Mutating a minibinder against a bacterial DUF1569 domain-containing protein

The target, a bacterial DUF1569 domain-containing protein: MATLLDAASIEEIQARMQRLQPDAPALWGRMSASQMVCHLIDAFRIPLGEEPVTVRWTPLRICPLRWLLVYMLPWPKGKLPTTPEFQRTQPTTWAADQVAWRAALERFVERGRKGGPFGPHPAFGALSTREWGRLAYLHCDHHLRQFGV

The starting binder, 94 residues long: DFEKLLDKKLKKYSKEDKEKFKKKMQKKIKELIKEYPEMKEELKEQKKMTDENGEEFFQLALLLISGGYADEEFVKNFVYAFAILHKNAEELLK

Folding the sequences together gives this model.
């Protein structure tokens, strides 16, 4: 099962991100490629505790929906809600944003391989290190697919 | 009332579609437990919580999903997965 704590999955996601062009159109939703890169930077900053997180009551916390989304079910296109925590990093330049994304990924992987700790997800609540690694892969994969990579 | 709601949702789908999904989920669960043996206890907890509180959680999840969080394909997959997890719902997949 793919997880962003596994070397093969990390290399896969990095290779896909490298193929992404700054002018690539989204296949669904309204996000630009630059906004998507920054969205994924925030997705790493959240568990790393590098920004404030407010945990909300959402349907994503309900048993068994959370467990099913983390492990079993494909994610719906463009329908999952986002929160302000995922929209804090704003685009700068493509080159700088790509460097920032890779650095955030490396910080996430380093901490995850030490067993955490990771902070809570704004919508899912508290997650284990294994759940975070799985979710980070699914989140990167979802948005890379959104842009055809 | 909950079991009637679940049955009504499942009637929309063919027996072939239900069986295909059931086999796919059982295979995924086997692979998950093989890779992560501790997942066997997590699955037991998911089944227990689904059995104890399932109607309330199922109705609330469906309400929030139909409120714009998911498409019809996801709703189908969720309904099937829920039915596999719930002890009284297994018969509805036959």
């Amino acid at each position: 099962m793919a997880t962003l704590l596994d070397a093969a999955s990390i290399e896969e996601i990095q290779a896909r991100m490298q193929r992404l062009q700054p002018d690539a159109p989204a296949l669904w939703g309204r996000m630009s490629a630059s906004q998507m890169v920054c969205h994924l930077i925030d997705a790493f900053r959240i568990p790393l505790g590098e920004e404030p997180v407010t945990v909300r009551w959402t349907p994503l916390r309900i048993c068994p929906l959370r467990w099913l989304l983390v492990y079993m079910l494909p994610w719906p296109k463009g329908k999952l809600p986002t929160t302000p925590e995922f929209q804090r990093t704003q685009p700068t330049t493509w080159a700088a944003d790509q460097v920032a994304w890779r650095a955030a990924l490396e910080r996430f992987v380093e901490r995850g391989r030490k067993g955490g700790p990771f902070g809570p997800h704004p919508a899912f609540g508290a997650l284990s290190t294994r759940e975070w690694g799985r979710l980070a892969y699914l989140h990167c994969d979802h948005h890379l697919r959104q842009f055809g990579v | 009332d909950f079991e009637k709601l679940l049955d009504k949702k499942l009637k929309k789908y063919s027996k072939e579609d239900k069986e295909k999904f059931k086999k796919k989920m059982q295979k995924k669960i086997k692979e998950l437990i093989k890779e992560y043996p501790e997942m066997k206890e997590e699955l037991k907890e998911q089944k227990k919580m689904t059995d104890e509180n399932g109607e309330e959680f199922f109705q609330l999840a469906l309400l929030l999903i139909s409120g714009g969080y998911a498409d019809e394909e996801f709703v189908k997959n969720f309904v099937y997965a829920f039915a596999i997890l719930h002890k009284n719902a297994e018969e509805l997949l036959k």

The site is a largely hydrophobic stretch of the target from T58 to P81, with W67, L68, Y71 and M72 in its helical part. Target M1 and R130 also take part, and the binder meets this surface mainly with its second, third and fourth helices. All structures and outcomes here are computed from models of the interface rather than measured. Each variant is built on and compared with the reference, the best design so far.

In the variant with D to M at position 1 and A to E at position 70, the predicted interaction with the target is greatly weakened. Binder D1 has no steady contact, and A70 only grazes target P76. The variant cannot be placed on the target with confidence, so no new contacts explain the loss. The starting design remains the reference.

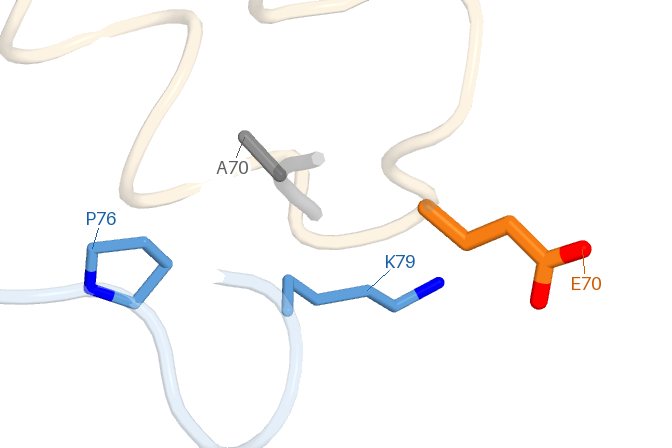
A to E at position 70, overlaid on the reference pose near target P76 and K79, with the old side chain gray, the new one orange and target residues blue. The close-ups each come from a single predicted structure, whose polar contacts are dashed; a bond that most other predictions lack is treated as absent in the text.

For the variant with F to E at position 21 and E to Q at position 35, the interface is predicted to bind worse. Binder F21 brushes target L73, while E21 has no steady partner. Binder E35 lies against target M1 and hydrogen-bonds to its backbone, whereas Q35 hardly reaches it. Either loss may matter, and neither mutation is kept.

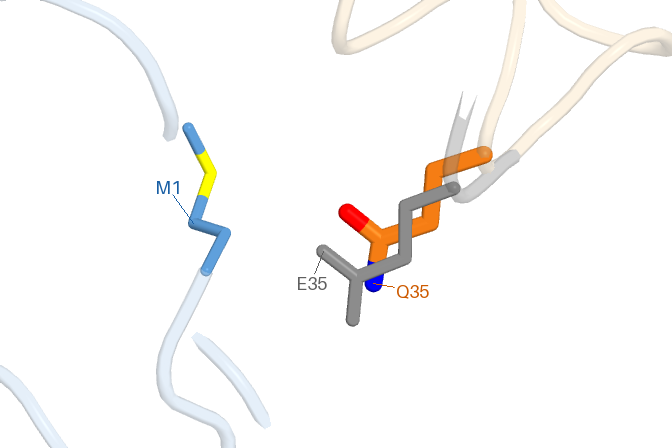
E to Q at position 35, with target M1.

Consider E to D at position 38 and M to F at position 49, which together improve predicted binding. Both sit in the binder's third helix. The shorter D38 keeps the salt bridge to target R130. Binder M49 touches only target C63, but F49 also covers I62 and P64. A broad ring plausibly suits this nonpolar patch, although its effect cannot be separated from that of D38. This variant becomes the reference.

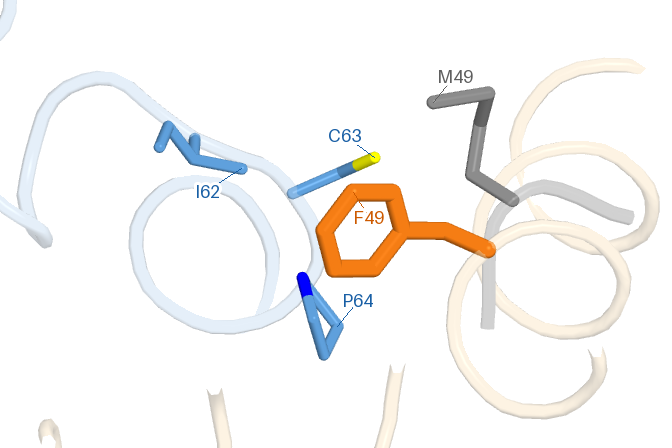
M to F at position 49, with target I62, C63 and P64.

With M to Q at position 39 and L to Y at position 64, the modelled interaction is strengthened. Binder Q39 trades methionine's packing against target W67 and Y71 for a hydrogen bond to W67, while binder E42 loses its bonds to target W67 and R130. Binder L64 reaches only target P59, whereas Y64 adds T58, L60 and P81. Aromatic rings often stack well against proline, which may contribute. Both mutations are carried forward.

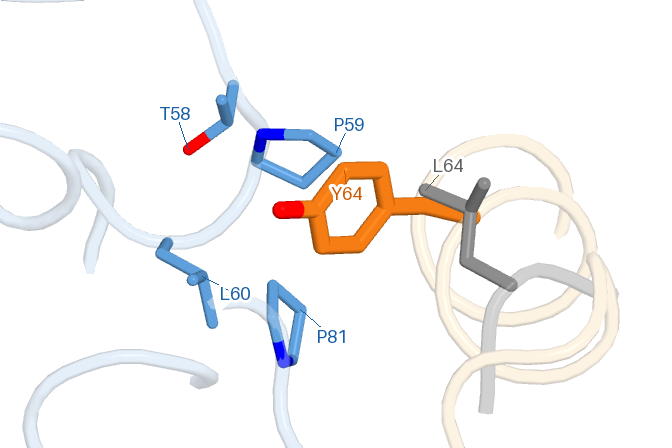
L to Y at position 64, with target T58, P59, L60 and P81.

For Y to R at position 64 with L to M at position 85, the interface is expected to bind far worse. Binder M85 keeps leucine's contacts with target W67 and L68, but R64 holds none of tyrosine's, and binder F57 and L60 slip off target P59. A flexible, charged side chain seems a poor substitute on this patch. The reference stays.

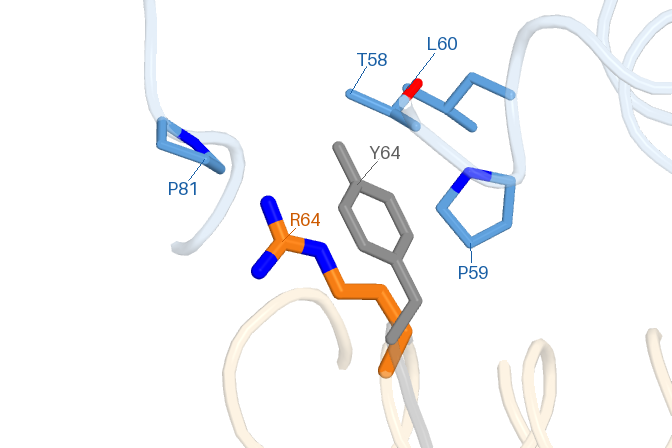
Y to R at position 64, with target T58, P59, L60 and P81.

Consider L to R at position 32 and Y to W at position 64, which sharply worsen predicted binding. Binder W64 touches the same residues as tyrosine. In the second helix, L32 nestles among target M1, W67, Y71 and M72, and R32 loses W67 while hydrogen-bonding to the Y71 backbone. A charge in this hydrophobic cluster may be costly, though the bulkier tryptophan could also be responsible. Both are dropped.

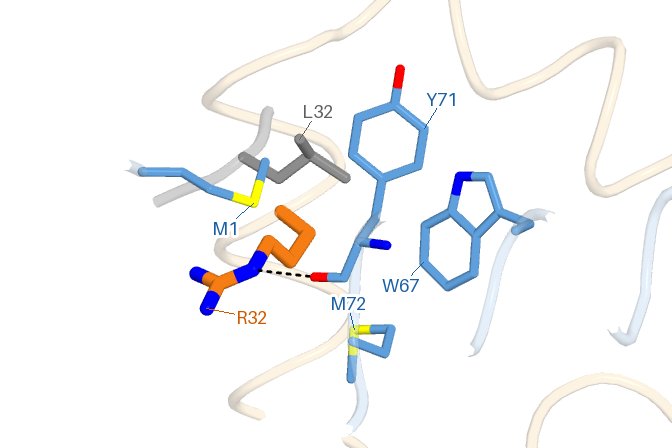
L to R at position 32, with target M1, W67, Y71 and M72.

In the variant with Y to D at position 36 and L to H at position 85, the computed interaction is much weakened. Binder Y36, in a loop, rests against target R130, and D36 adds a salt bridge there. In the fourth helix, H85 keeps target W67 but loses L68. An exposed salt bridge may be worth too little to offset two less hydrophobic side chains. The reference is unchanged.

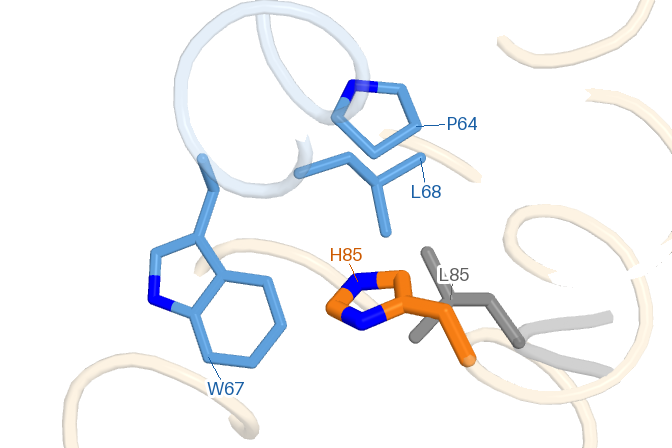
L to H at position 85, with target P64, W67 and L68.

For L to Y at position 43 with F to E at position 78, the interface is predicted to bind far worse. In the reference, binder L43 meets target W67, and F78 lies on target L65 and L68. The variant has no reliable pose, so crowding beside W67 and a charge facing leucines are only possible explanations. Neither mutation is kept.

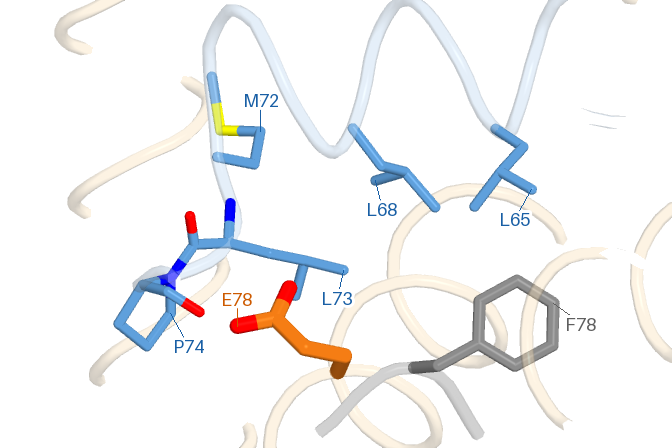
F to E at position 78, overlaid on the reference pose near target L65, L68 and M72.

Consider E to P at position 42 and Y to R at position 64, which greatly worsen expected binding. Binder E42 leans on target W67 and Y64 covers the patch around target P59, but the variant's placement is too uncertain to assign contacts. Proline may disrupt the third helix, and R64 again accompanies a large loss. The reference stays.

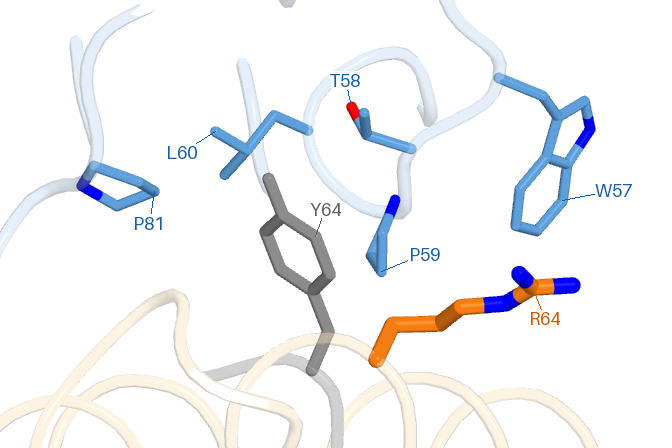
Y to R at position 64, with target T58, P59, L60 and P81.

With T to R at position 50 and Y to F at position 69, the predicted interaction is strengthened. Binder T50 skims target P64, and R50 has no steady contact. Binder Y69 touches only target P81, while F69 reaches P76 and L80 too. Shedding the hydroxyl may let the ring settle against this nonpolar loop, though a contribution from R50 cannot be excluded. This variant becomes the reference.

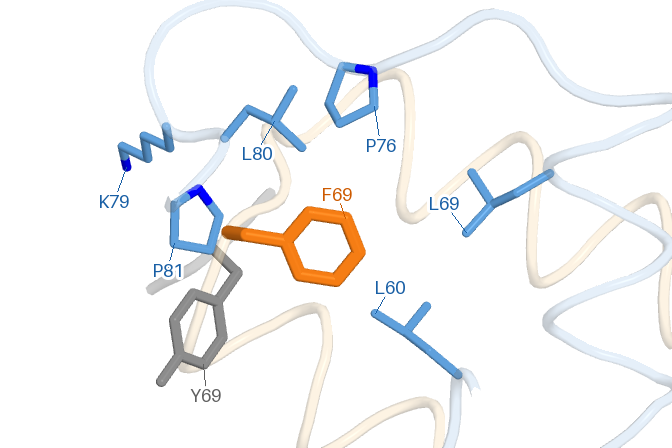
Y to F at position 69, with target P76, L80 and P81.

For Q to N at position 46 with A to L at position 81, the modelled interface binds far worse. Binder Q46 lies against target C63 and W67, but the shorter N46 only grazes I62. Binder L81 extends alanine's contact with target L68 to P64 and M72, while binder I29 loses target M72. The larger side chain may be displacing its neighbours. Both mutations are discarded.

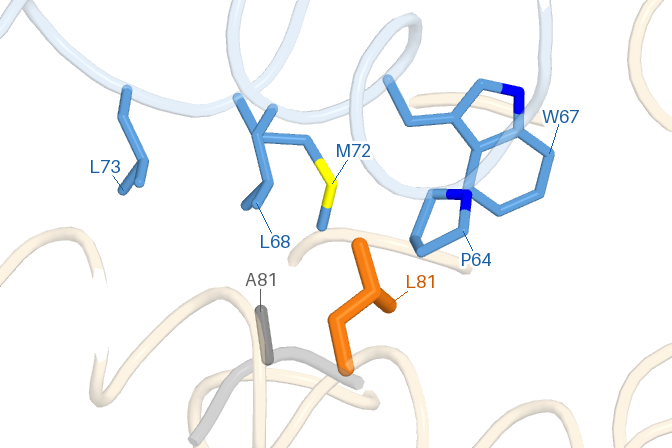
A to L at position 81, with target P64, L68 and M72.

Consider M to Q at position 25 and Q to N at position 46, which strongly worsen predicted binding. Binder Q25 still meets target M72, though with a more polar side chain, and binder K28 loses its hydrogen bond to that residue's backbone. Binder N46 hydrogen-bonds to the target C63 backbone but misses W67. Both N46 variants lose W67 at this position, suggesting that glutamine's length matters. The reference stays.

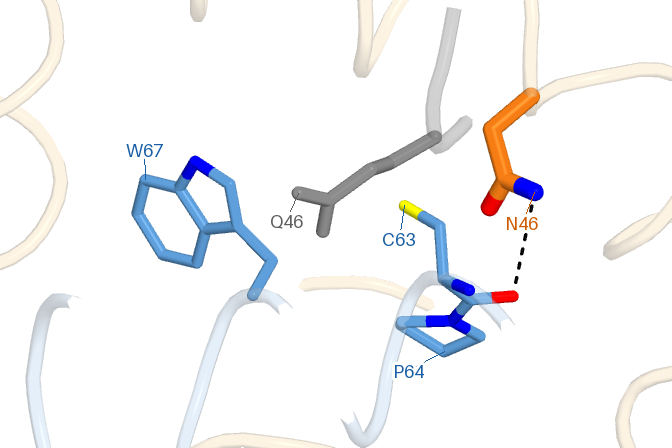
Q to N at position 46, with target C63, P64 and W67.

In the variant with F to Y at position 21 and Q to D at position 39, the computed interaction is greatly weakened. Binder Y21 lacks phenylalanine's contact with target L73. Binder D39 exchanges the hydrogen bond to target W67 for a salt bridge to R130, and binder D38 loses its own. The adjacent aspartates may compete for one arginine, leaving little to offset the lost contacts. Neither mutation is kept.

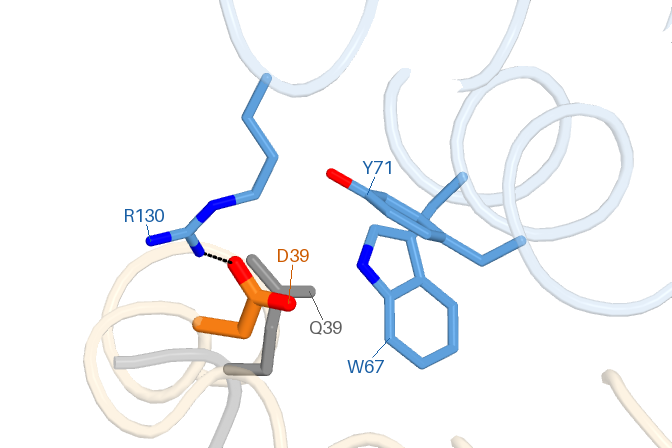
Q to D at position 39, with target W67, Y71 and R130.

For L to M at position 32 with Y to M at position 64, the interface is expected to bind worse. Binder M32 retains leucine's partners, while M64 keeps target P59 and L60 but loses T58. Methionine preserves the hydrophobic character, perhaps explaining why the loss is milder than in variants with arginine at either position. The reference is unchanged.

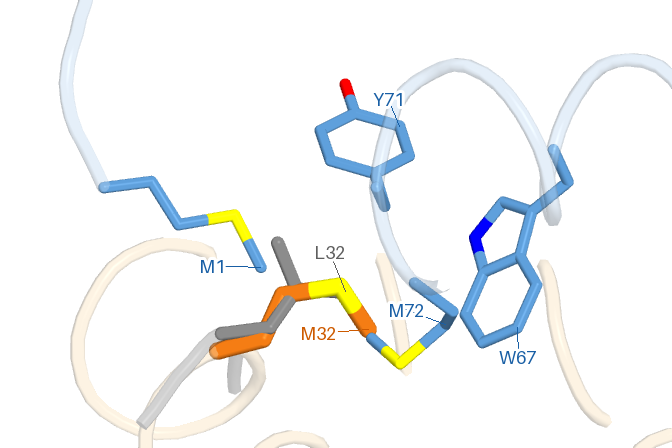
L to M at position 32, with target M1, W67, Y71 and M72.

Consider D to E at position 38 and F to S at position 78, which sharply worsen predicted binding. Binder E38 keeps the salt bridge to target R130. The small S78 gives up target L65 and L68 and hardly reaches L73. Since glutamate is the starting residue at position 38, the missing ring is the likelier cause. Both mutations are dropped.

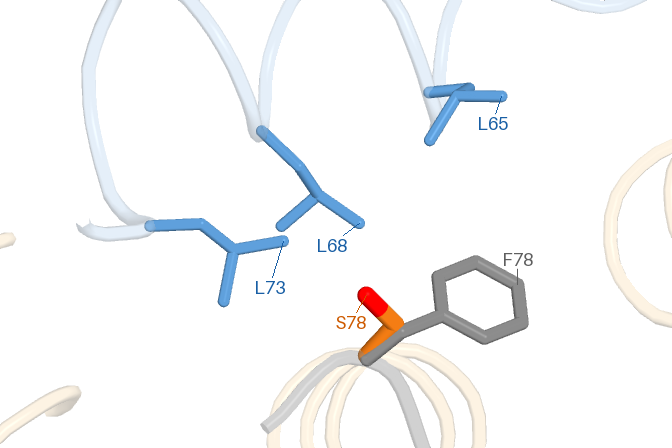
F to S at position 78, with target L65, L68 and L73.

The best design overall carries E to D at position 38, M to Q at 39, M to F at 49, T to R at 50, L to Y at 64 and Y to F at 69. Its modelled interface is confident, and it is predicted to bind far better than the start.

The final sequence: DFEKLLDKKLKKYSKEDKEKFKKKMQKKIKELIKEYPDQKEELKEQKKFRDENGEEFFQLALLYISGGFADEEFVKNFVYAFAILHKNAEELLK

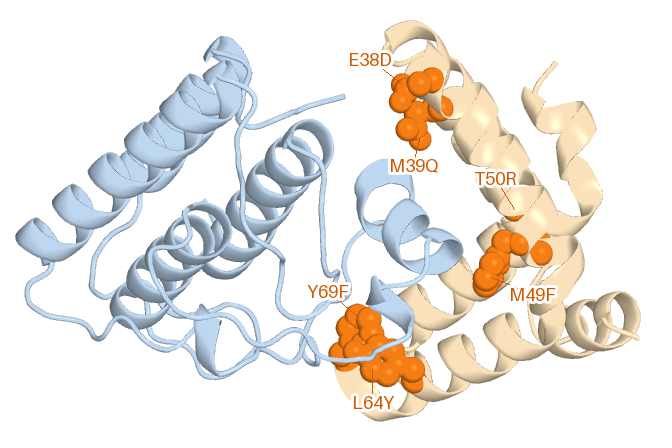
The final complex, with the target pale blue, the binder pale orange and side chains that differ from the start as orange spheres.

The predictions favor broad hydrophobic coverage of this target, although paired mutations leave each residue's share uncertain. Aromatic side chains suit binder position 49 against target I62 and P64, position 64 (tyrosine) against T58 to L60, position 69 against P76, L80 and P81, and position 78 against L65 and L68. Nonpolar side chains at binder positions 21, 25, 29, 32, 43 and 85 cover the region around target W67, M72 and L73. Among the binder's polar residues, the predictions favor glutamines at 39 and 46 beside target W67, glutamate at 35 for the target M1 backbone, and an acid at 38 for target R130. They argue against charged or small polar residues in the hydrophobic patches, a shorter side chain at 46, and giving up existing contacts for another salt bridge.